The binder covers a helical surface of the heterocyst frequency control protein PatD from Oscillatoriales, where glutamates and small polar residues lie beside a patch of hydrophobic and long basic side chains. Every structure and effect reported here comes from computational prediction, not measurement.

Target sequence: MLTKEFHKAIAQFRQSLEKLQKTMVSDQSDVNQMTEAFGEVQTVFESRIMQLCDSDSQLQLQSYITETHKQMRLLGLDLRFLKASRHSATTRERLASMRDRISILIGYSTVVLDKTID

Starting binder, a 116-residue nanobody (VHH): QLQLVESGGGLVQAGGSLRLSCTASGSTYVMGWFRQGPGKEREFVAVIVISSGSTYYVDSVKGRFTISRDNAKNTLYLQMNSLKSEDTAVYYCAAKKDFSWDWDYWGKGTRVTVSS

This is the structural model for those sequences.
Amino acid sequence: MLTKEFHKAIAQFRQSLEKLQKTMVSDQSDVNQMTEAFGEVQTVFESRIMQLCDSDSQLQLQSYITETHKQMRLLGLDLRFLKASRHSATTRERLASMRDRISILIGYSTVVLDKTID
Amino acid sequence: QLQLVESGGGLVQAGGSLRLSCTASGSTYVMGWFRQGPGKEREFVAVIVISSGSTYYVDSVKGRFTISRDNAKNTLYLQMNSLKSEDTAVYYCAAKKDFSWDWDYWGKGTRVTVSS
């Protein structure tokens, strides 16, 4: 069961992921908009979730934080490669992979938030 | 290489104000302020996402400190109001490399001393 503070942080993080997801709806997505939205997602995770996770009460969240952090690092690499990409087929494949990763991250947050509601 | 130069530190009485500045030699997408008090580990103070202007603060400074940026000057500010003795620290400007999870660039720091 999440504390009220952790619940707010995870909800804020999911909201930032949903904003990032919206920047990636089409194959013509703007990399600058993705970069801006990613900066927000990263900052919320670091400033709200990781700053709040130095207490013993976070043990039930440990796998969520660890797996979310891992996926966020991979997403950052995907975005770096996307910015460097010059080939449209490679760009489309990378965008599809990034959309899948963002959907997974939103799913992680949703599962955790639903447990606290119940 | 991105270079960060802080200024504006000094001695101030409790309840007073200071404005710290950090001039960056180039562009970055996330910048922040950290501080290290006597005998303490370095701690997060505030961060700004450059393009969106979104800001985040550690709870102990909310309502007292304001992070901001002048994009034309590549300058980050920290306005510190209602200063307390526990705010005494060396304040560091920091920035991230492209999509890095690490704070890759750091200034040398500027000392803030809050006297009773």
């Amino acid at each position: 069961m999440l504390t009220k503070e952790f619940h707010k942080a995870i909800a804020q993080f999911r909201q930032s992921l949903e904003k990032l997801q919206k920047t990636m709806v089409s194959d013509q997505s703007d990399v600058n908009q993705m970069t801006e939205a990613f900066g927000e997602v990263q900052t919320v995770f670091e400033s709200r979730i990781m700053q709040l996770c130095d207490s013993d009460s976070q043990l039930q969240l440990q796998s969520y934080i660890t797996e979310t952090h891992k996926q966020m690092r991979l997403l950052g690499l995907d975005l770096r490669f996307l910015k460097a990409s010059r080939h449209s087929a490679t760009t489309r494949e990378r965008l599809a992979s990034m959309r899948d990763r963002i959907s997974i991250l939103i799913g992680y947050s949703t599962v955790v938030l639903d447990k606290t509601i119940d | 290489q991105l270079q960060l130069v802080e200024s504006g530190g000094g001695l101030v009485q409790a309840g007073g104000s200071l404005r710290l500045s950090c001039t960056a030699s180039g562009s970055t997408y996330v910048m922040g302020w950290f501080r290290q008090g006597p005998g303490k580990e370095r701690e997060f103070v505030a961060v700004i996402v450059i393009s969106s202007g979104s800001t985040y603060y550690v709870d102990s400074v909310k309502g007292r400190f304001t992070i901001s940026r002048d994009n034309a000057k590549n300058t980050l500010y920290l306005q510190m109001n209602s200063l307390k003795s526990e705010d005494t620290a060396v304040y560091y400007c920091a920035a991230k490399k492209d999509f890095s999870w690490d704070w890759d660039y750091w200034g040398k720091g500027t000392r803030v001393t809050v006297s009773s």

Numbering runs sequentially along each chain and follows no antibody scheme. All swaps are in the binder. Each variant is built on the running best, initially the starting design, and compared with it.

## Variant 1: Y56→I/F99→Y

Binder Y56 hydrogen-bonds to target E40 and lies against T43, V44 and S47. Binder F99 sits among target T35, F38, G76, L79, R80 and K83. By the model's reckoning, the Y56→I/F99→Y variant is a weaker binder than the running best.

Its placement on the target is uncertain. Isoleucine removes a ring and a hydroxyl, while tyrosine adds a hydroxyl that may be costly to bury. Either swap could be responsible, and neither is kept.

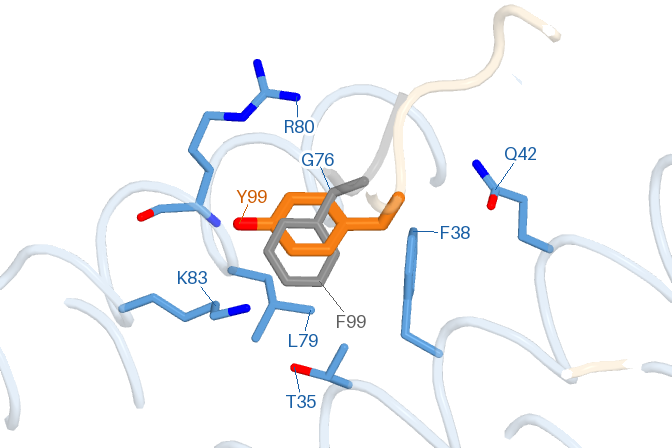
F99→Y near target F38, L79 and R80, with the old side chain in gray, the new one in orange and target residues in blue. Each close-up shows one of several predicted models, with close polar atoms joined by dashes; only those that persist from model to model count as bonds in the text.

## Variant 2: K96→H

Binder K96 touches target Q42 and forms a salt bridge with E46. The K96→H variant is assessed here, and its predicted binding is weaker than that of the running best.

No reliable new contacts emerge. Histidine is shorter and mostly uncharged at neutral pH, so it probably cannot maintain the salt bridge. Lysine stays.

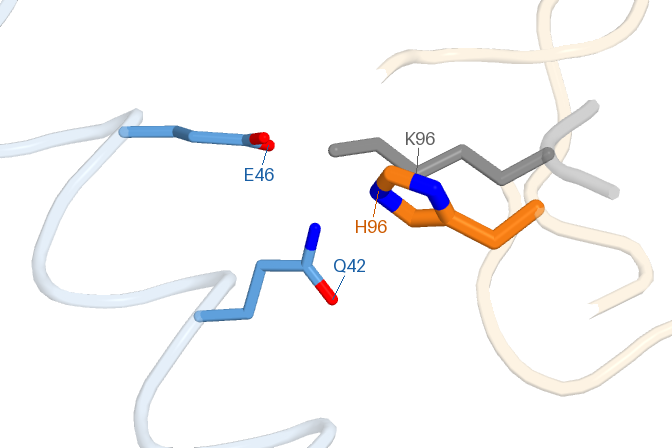
K96→H beside target Q42 and E46.

## Variant 3: Y56→L

Leucine replaces the tyrosine that bonds to target E40 and covers T43, V44 and S47. The binding outlook for Y56→L is likely negative.

The model cannot place this variant with confidence. Like isoleucine, leucine is hydrophobic but has no flat ring or hydroxyl, which suggests that hydrophobicity alone is insufficient here. Tyrosine stays.

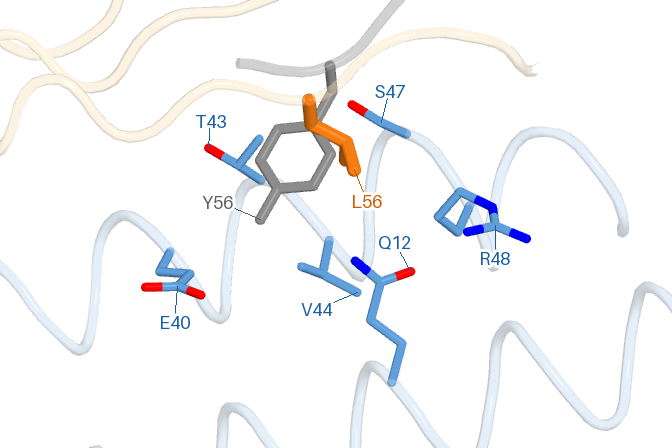
Y56→L with target E40, T43, V44 and S47.

## Variant 4: V47→N

Binder V47 rests against target T43. The model rates the V47→N variant a weaker binder than the running best.

The bound arrangement is unresolved. Valine plausibly suits the methyl group of threonine, whereas a polar amide would shed water with no assured partner in return. The swap is dropped.

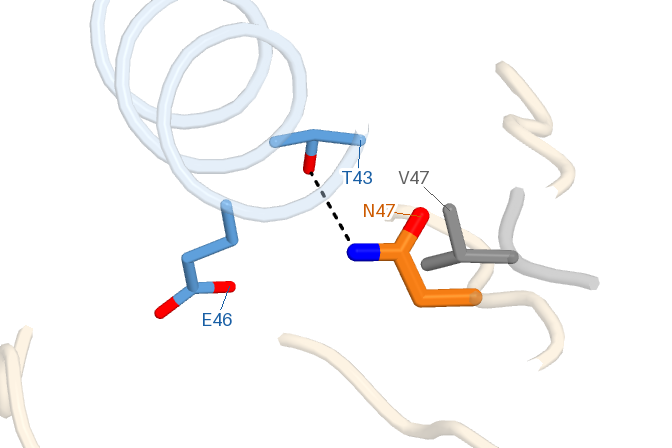
V47→N near target T43 and E46.

## Variant 5: W101→Y

Binder W101 contacts target Q42, F45, E46, H69, M72 and R73, and hydrogen-bonds to the M72 backbone. For the W101→Y variant, computed binding is weaker than that of the running best.

There is no dependable pose to inspect. Tyrosine's single ring probably fills less of this broad site than the fused rings of tryptophan, which is retained.

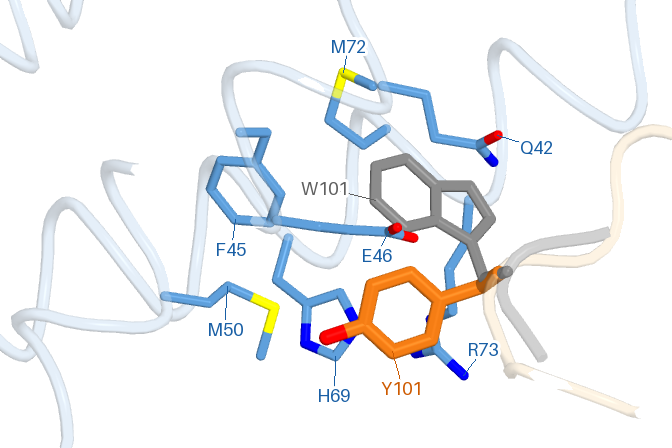
W101→Y among target Q42, F45, H69, M72 and R73.

## Variant 6: D98→R

Binder D98 only grazes target R80, and this swap reverses its charge. The binding outlook for D98→R is likely positive.

The arginine lies against target T35 and forms a salt bridge with E36. Binder Y29 also changes partners, giving up its hydrogen bond to target Q42 for contact with T35 and bonds to the T35 and G39 backbones. The gain may come from the new charge pair, this rearrangement or both. The variant becomes the running best.

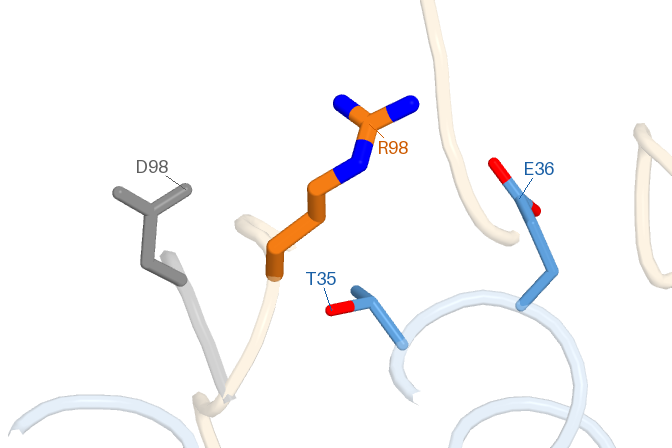
D98→R beside target T35 and E36.

## Variant 7: S100→L/W101→L

Binder S100 makes a backbone hydrogen bond to target Q42, and binder W101 now contacts target Q42, F45, E46, M72 and R73. By the model's reckoning, S100→L/W101→L is a far weaker binder than the running best.

No trustworthy complex results. Leucine may underfill the tryptophan site or crowd the loop at position 100, and the paired swap cannot separate these effects. Both are discarded.

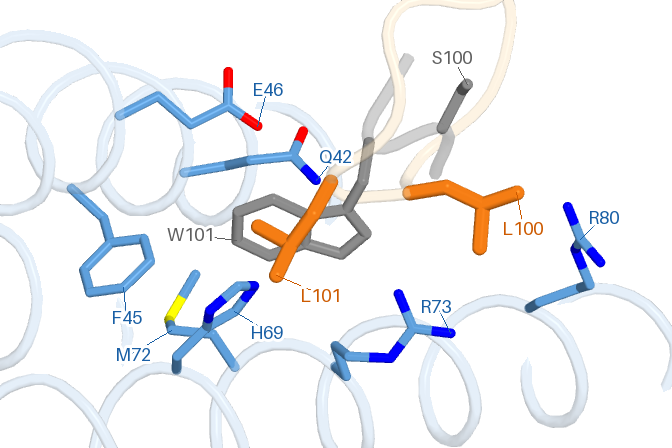
S100→L/W101→L with target Q42, F45, M72, R73 and R80.

## Variant 8: S51→H

In the running best, binder S51 touches target E36 and hydrogen-bonds to it. The S51→H variant is assessed next, and its predicted binding is far weaker.

Where the histidine would sit is unclear. Its ring may be too bulky for a spot where serine approaches the glutamate closely. Serine stays.

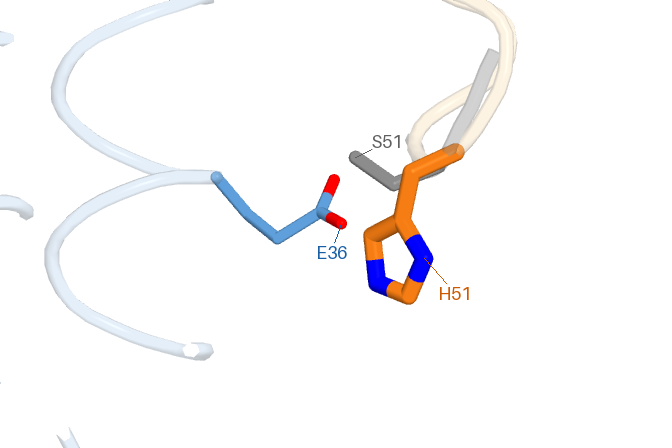
S51→H next to target E36.

## Variant 9: S51→A/F99→W

Binder S51 bonds to target E36, while binder F99 now nestles against target T35, L79, R80 and K83. The predicted binding outlook for S51→A/F99→W is strongly negative.

The model settles on no clear binding mode. The missing hydroxyl, the enlarged ring or both could account for the drop, and neither swap carries forward.

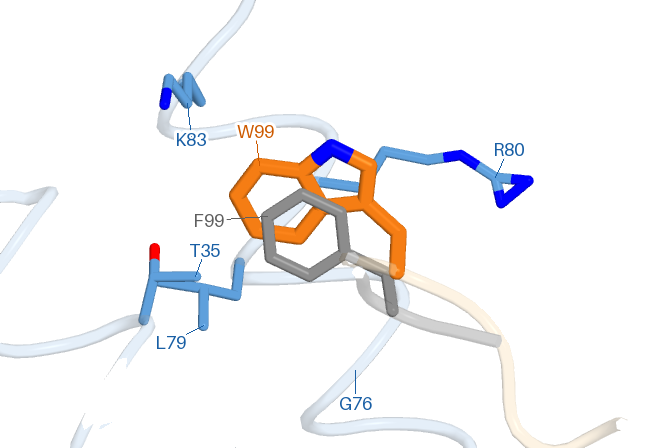
F99→W among target T35, G76, L79, R80 and K83.

## Variant 10: F99→D

This swap puts a small acid in place of the ring that contacts target T35, L79, R80 and K83. The model judges F99→D a far weaker binder than the running best.

The nearby arginine and lysine might seem to invite an acid, but no convincing pose appears. The site probably favors a ring lying against leucine and the hydrocarbon stems of those basic residues. Phenylalanine stays.

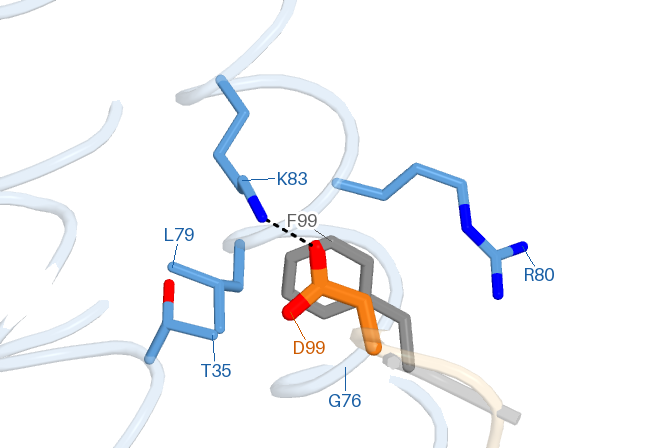
F99→D with target T35, L79, R80 and K83.

## Variant 11: F99→Y/W101→E

Both rings change together: binder F99, by target L79 and R80, and binder W101, by target F45, E46 and M72. Computed binding for F99→Y/W101→E is far weaker than that of the running best.

Its contacts cannot be assigned reliably. Glutamate would bring negative charge into a partly hydrophobic site next to target E46, a plausible penalty, though the tyrosine may also contribute. The pair is set aside.

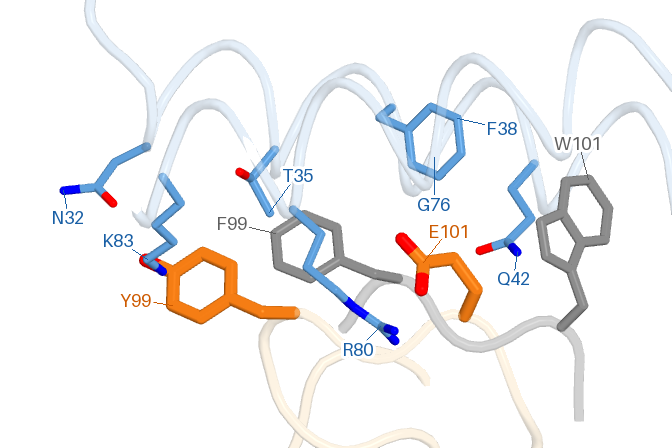
F99→Y/W101→E laid onto the earlier design's pose, with target T35, F38, Q42 and R80.

## Variant 12: V47→T/K96→D

Binder V47 touches target T43, and binder K96 pairs with target E46. The modelled binding outlook for V47→T/K96→D is strongly negative.

The docking is uncertain. Aspartate would turn attraction to target E46 into repulsion, and threonine makes a nonpolar contact more polar. Their shares of the loss are unknown, and neither is kept.

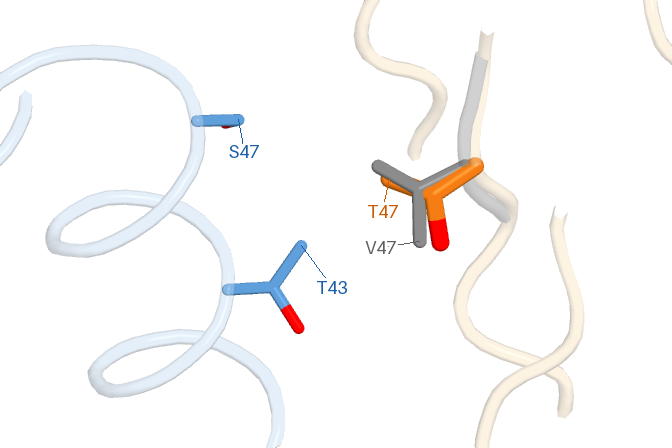
V47→T laid onto the earlier design's pose, near target T43 and S47.

## Variant 13: W101→F

Phenylalanine replaces the tryptophan that spans target Q42, F45, E46, M72 and R73. By the model's reckoning, W101→F is a far weaker binder than the running best.

No firm geometry is available. Together with W101→Y, the result suggests that being aromatic is not enough, and that the site prefers the size and shape of an indole. Tryptophan stays.

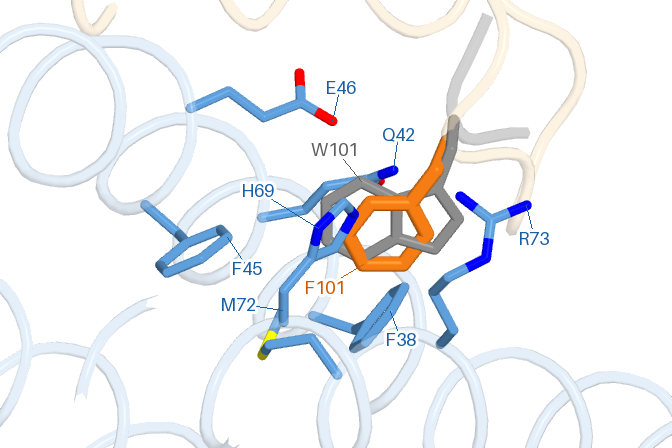
W101→F among target Q42, F45, E46, M72 and R73.

## Variant 14: S52→A

Binder S52 hydrogen-bonds to target E40, as do binder S54 and Y56. The variant under assessment is S52→A, and its expected binding is weaker than that of the running best.

The pose is in doubt, but the swap removes only a hydroxyl, so the lost hydrogen bond is the simplest explanation. Serine is retained.

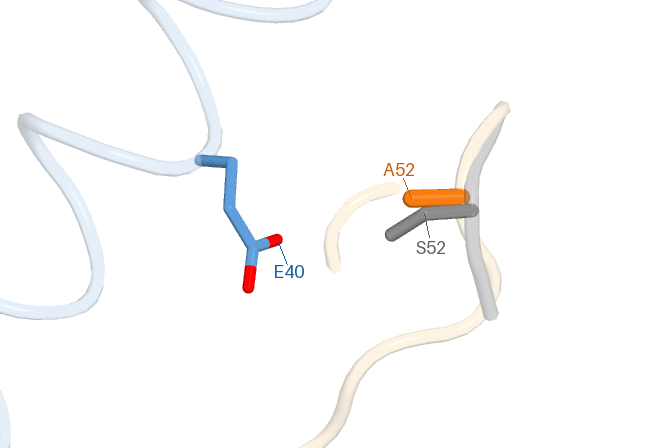
S52→A beside target E40.

## Variant 15: S54→G

Binder S54 hydrogen-bonds to target E40, and glycine leaves the position without a side chain. The binding outlook for S54→G is likely negative.

The prediction leaves the new interface undefined. Glycine may both forfeit the polar contact and loosen the loop, and it is not kept.

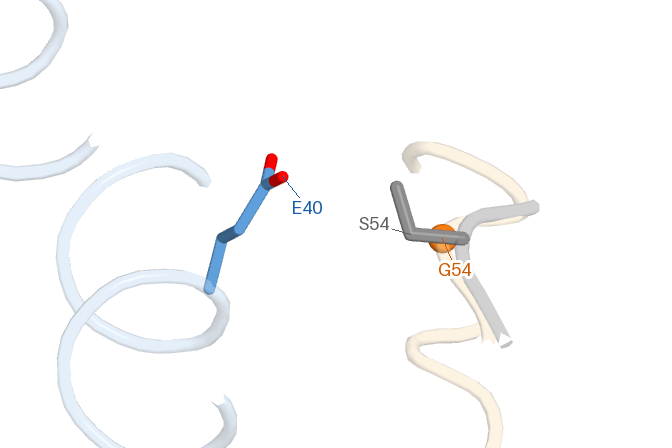
S54→G near target E40.

## Variant 16: S54→N

The same serine, bonded to target E40, now becomes asparagine. The model rates S54→N a stronger binder than the running best.

Binder N54 keeps a hydrogen bond to target E40 and also rests against that residue. Read alongside the glycine result, this suggests that the position benefits from a hydrogen-bonding side chain, with the larger amide fitting more closely. N54 joins R98 in the running best.

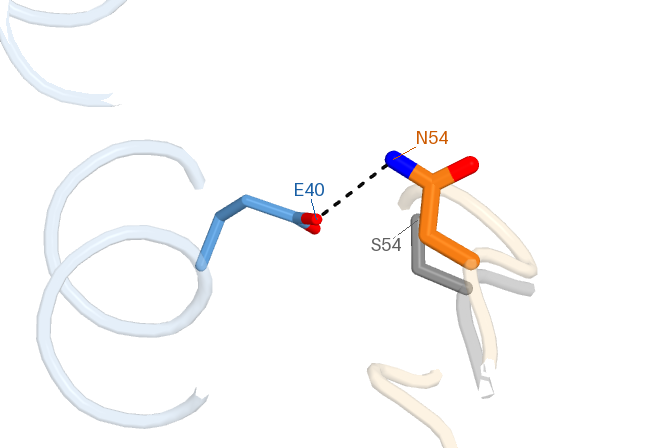
S54→N next to target E40.

## Variant 17: Y29→F/R98→D

Binder Y29 touches target T35, E36 and G39 and bonds to the T35 and G39 backbones. Binder R98 contacts target T35 and pairs with E36. For Y29→F/R98→D, predicted binding is far stronger than that of the running best.

Binder F29 lies against target T35 and G39 without hydrogen bonds, and the restored D98 forms a salt bridge with target R80. Binder F99 gains contact with target F38 and a backbone hydrogen bond to Q42, while binder S51 loses its bond to target E36.

Arginine outperforms aspartate in variant 6, with tyrosine at 29, so the preferred charge may depend on its surroundings. Perhaps removing the hydroxyl lets the loops settle with the aspartate closer to target R80, but no variant isolates Y29→F. Both swaps carry forward.

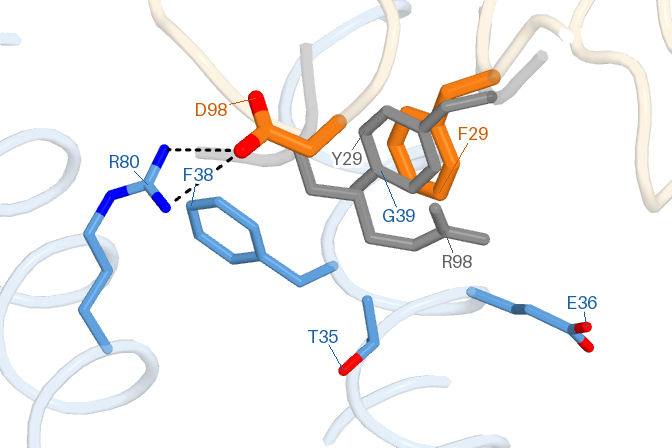
Y29→F/R98→D with target T35, E36, F38, G39 and R80.

## Variant 18: K96→L

Binder K96 still forms its salt bridge with target E46. The computed binding outlook for K96→L is strongly negative.

The model offers no secure placement. Leucine cannot pair with glutamate, and the histidine and aspartate variants also fit a preference for a long, positive side chain here. Lysine stays.

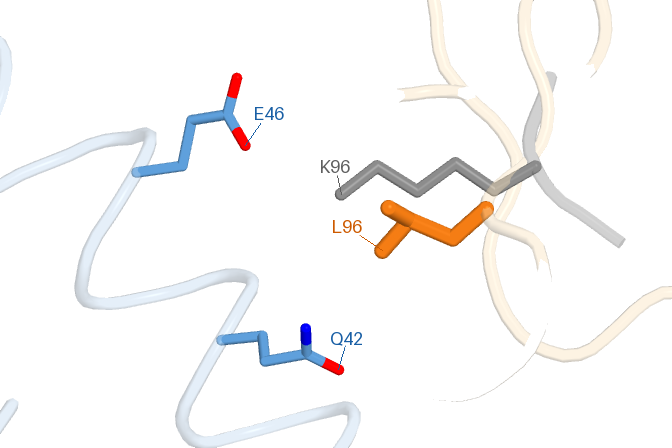
K96→L near target Q42 and E46.

## The overall best and what the target favors

Variant 17 is the overall best, with a confidently modelled interface and far stronger predicted binding than the start. Its net swaps are Y29→F/S54→N, since position 98 returns to aspartate.

Final sequence: QLQLVESGGGLVQAGGSLRLSCTASGSTFVMGWFRQGPGKEREFVAVIVISSGNTYYVDSVKGRFTISRDNAKNTLYLQMNSLKSEDTAVYYCAAKKDFSWDWDYWGKGTRVTVSS

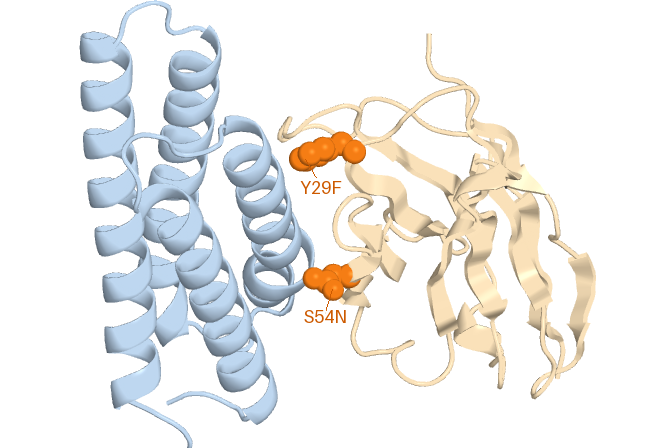
The whole final complex, with the target in pale blue, the binder in pale orange and the side chains that differ from the start, F29 and N54, as orange spheres.

The predictions favor a closely fitted pair of binder aromatics: phenylalanine at 99 against target F38, L79, R80 and K83, and tryptophan at 101 against target F45, M72 and R73. Backbone hydrogen bonds from binder 99 and 100 tie this loop to target Q42.

Around target E40, they favor hydrogen-bond donors on the binder: serine at 52, asparagine at 54 and tyrosine at 56. Target E46 is best served by lysine at binder 96, target T43 by valine at binder 47, and target E36 by a small serine at binder 51. Phenylalanine at binder 29 and aspartate at 98 are favored as a combination, with the ring over target T35 and G39 and the acid paired with R80.

The changes the predictions disfavor in the binder are smaller side chains at 101, an acid at 99, loss of positive charge at 96, an aliphatic residue at 56, an amide at 47, bulk at 51 and removal of the donors at 52 or 54. Tyrosine and tryptophan at 99 appear only in paired swaps, so the case against them is less certain.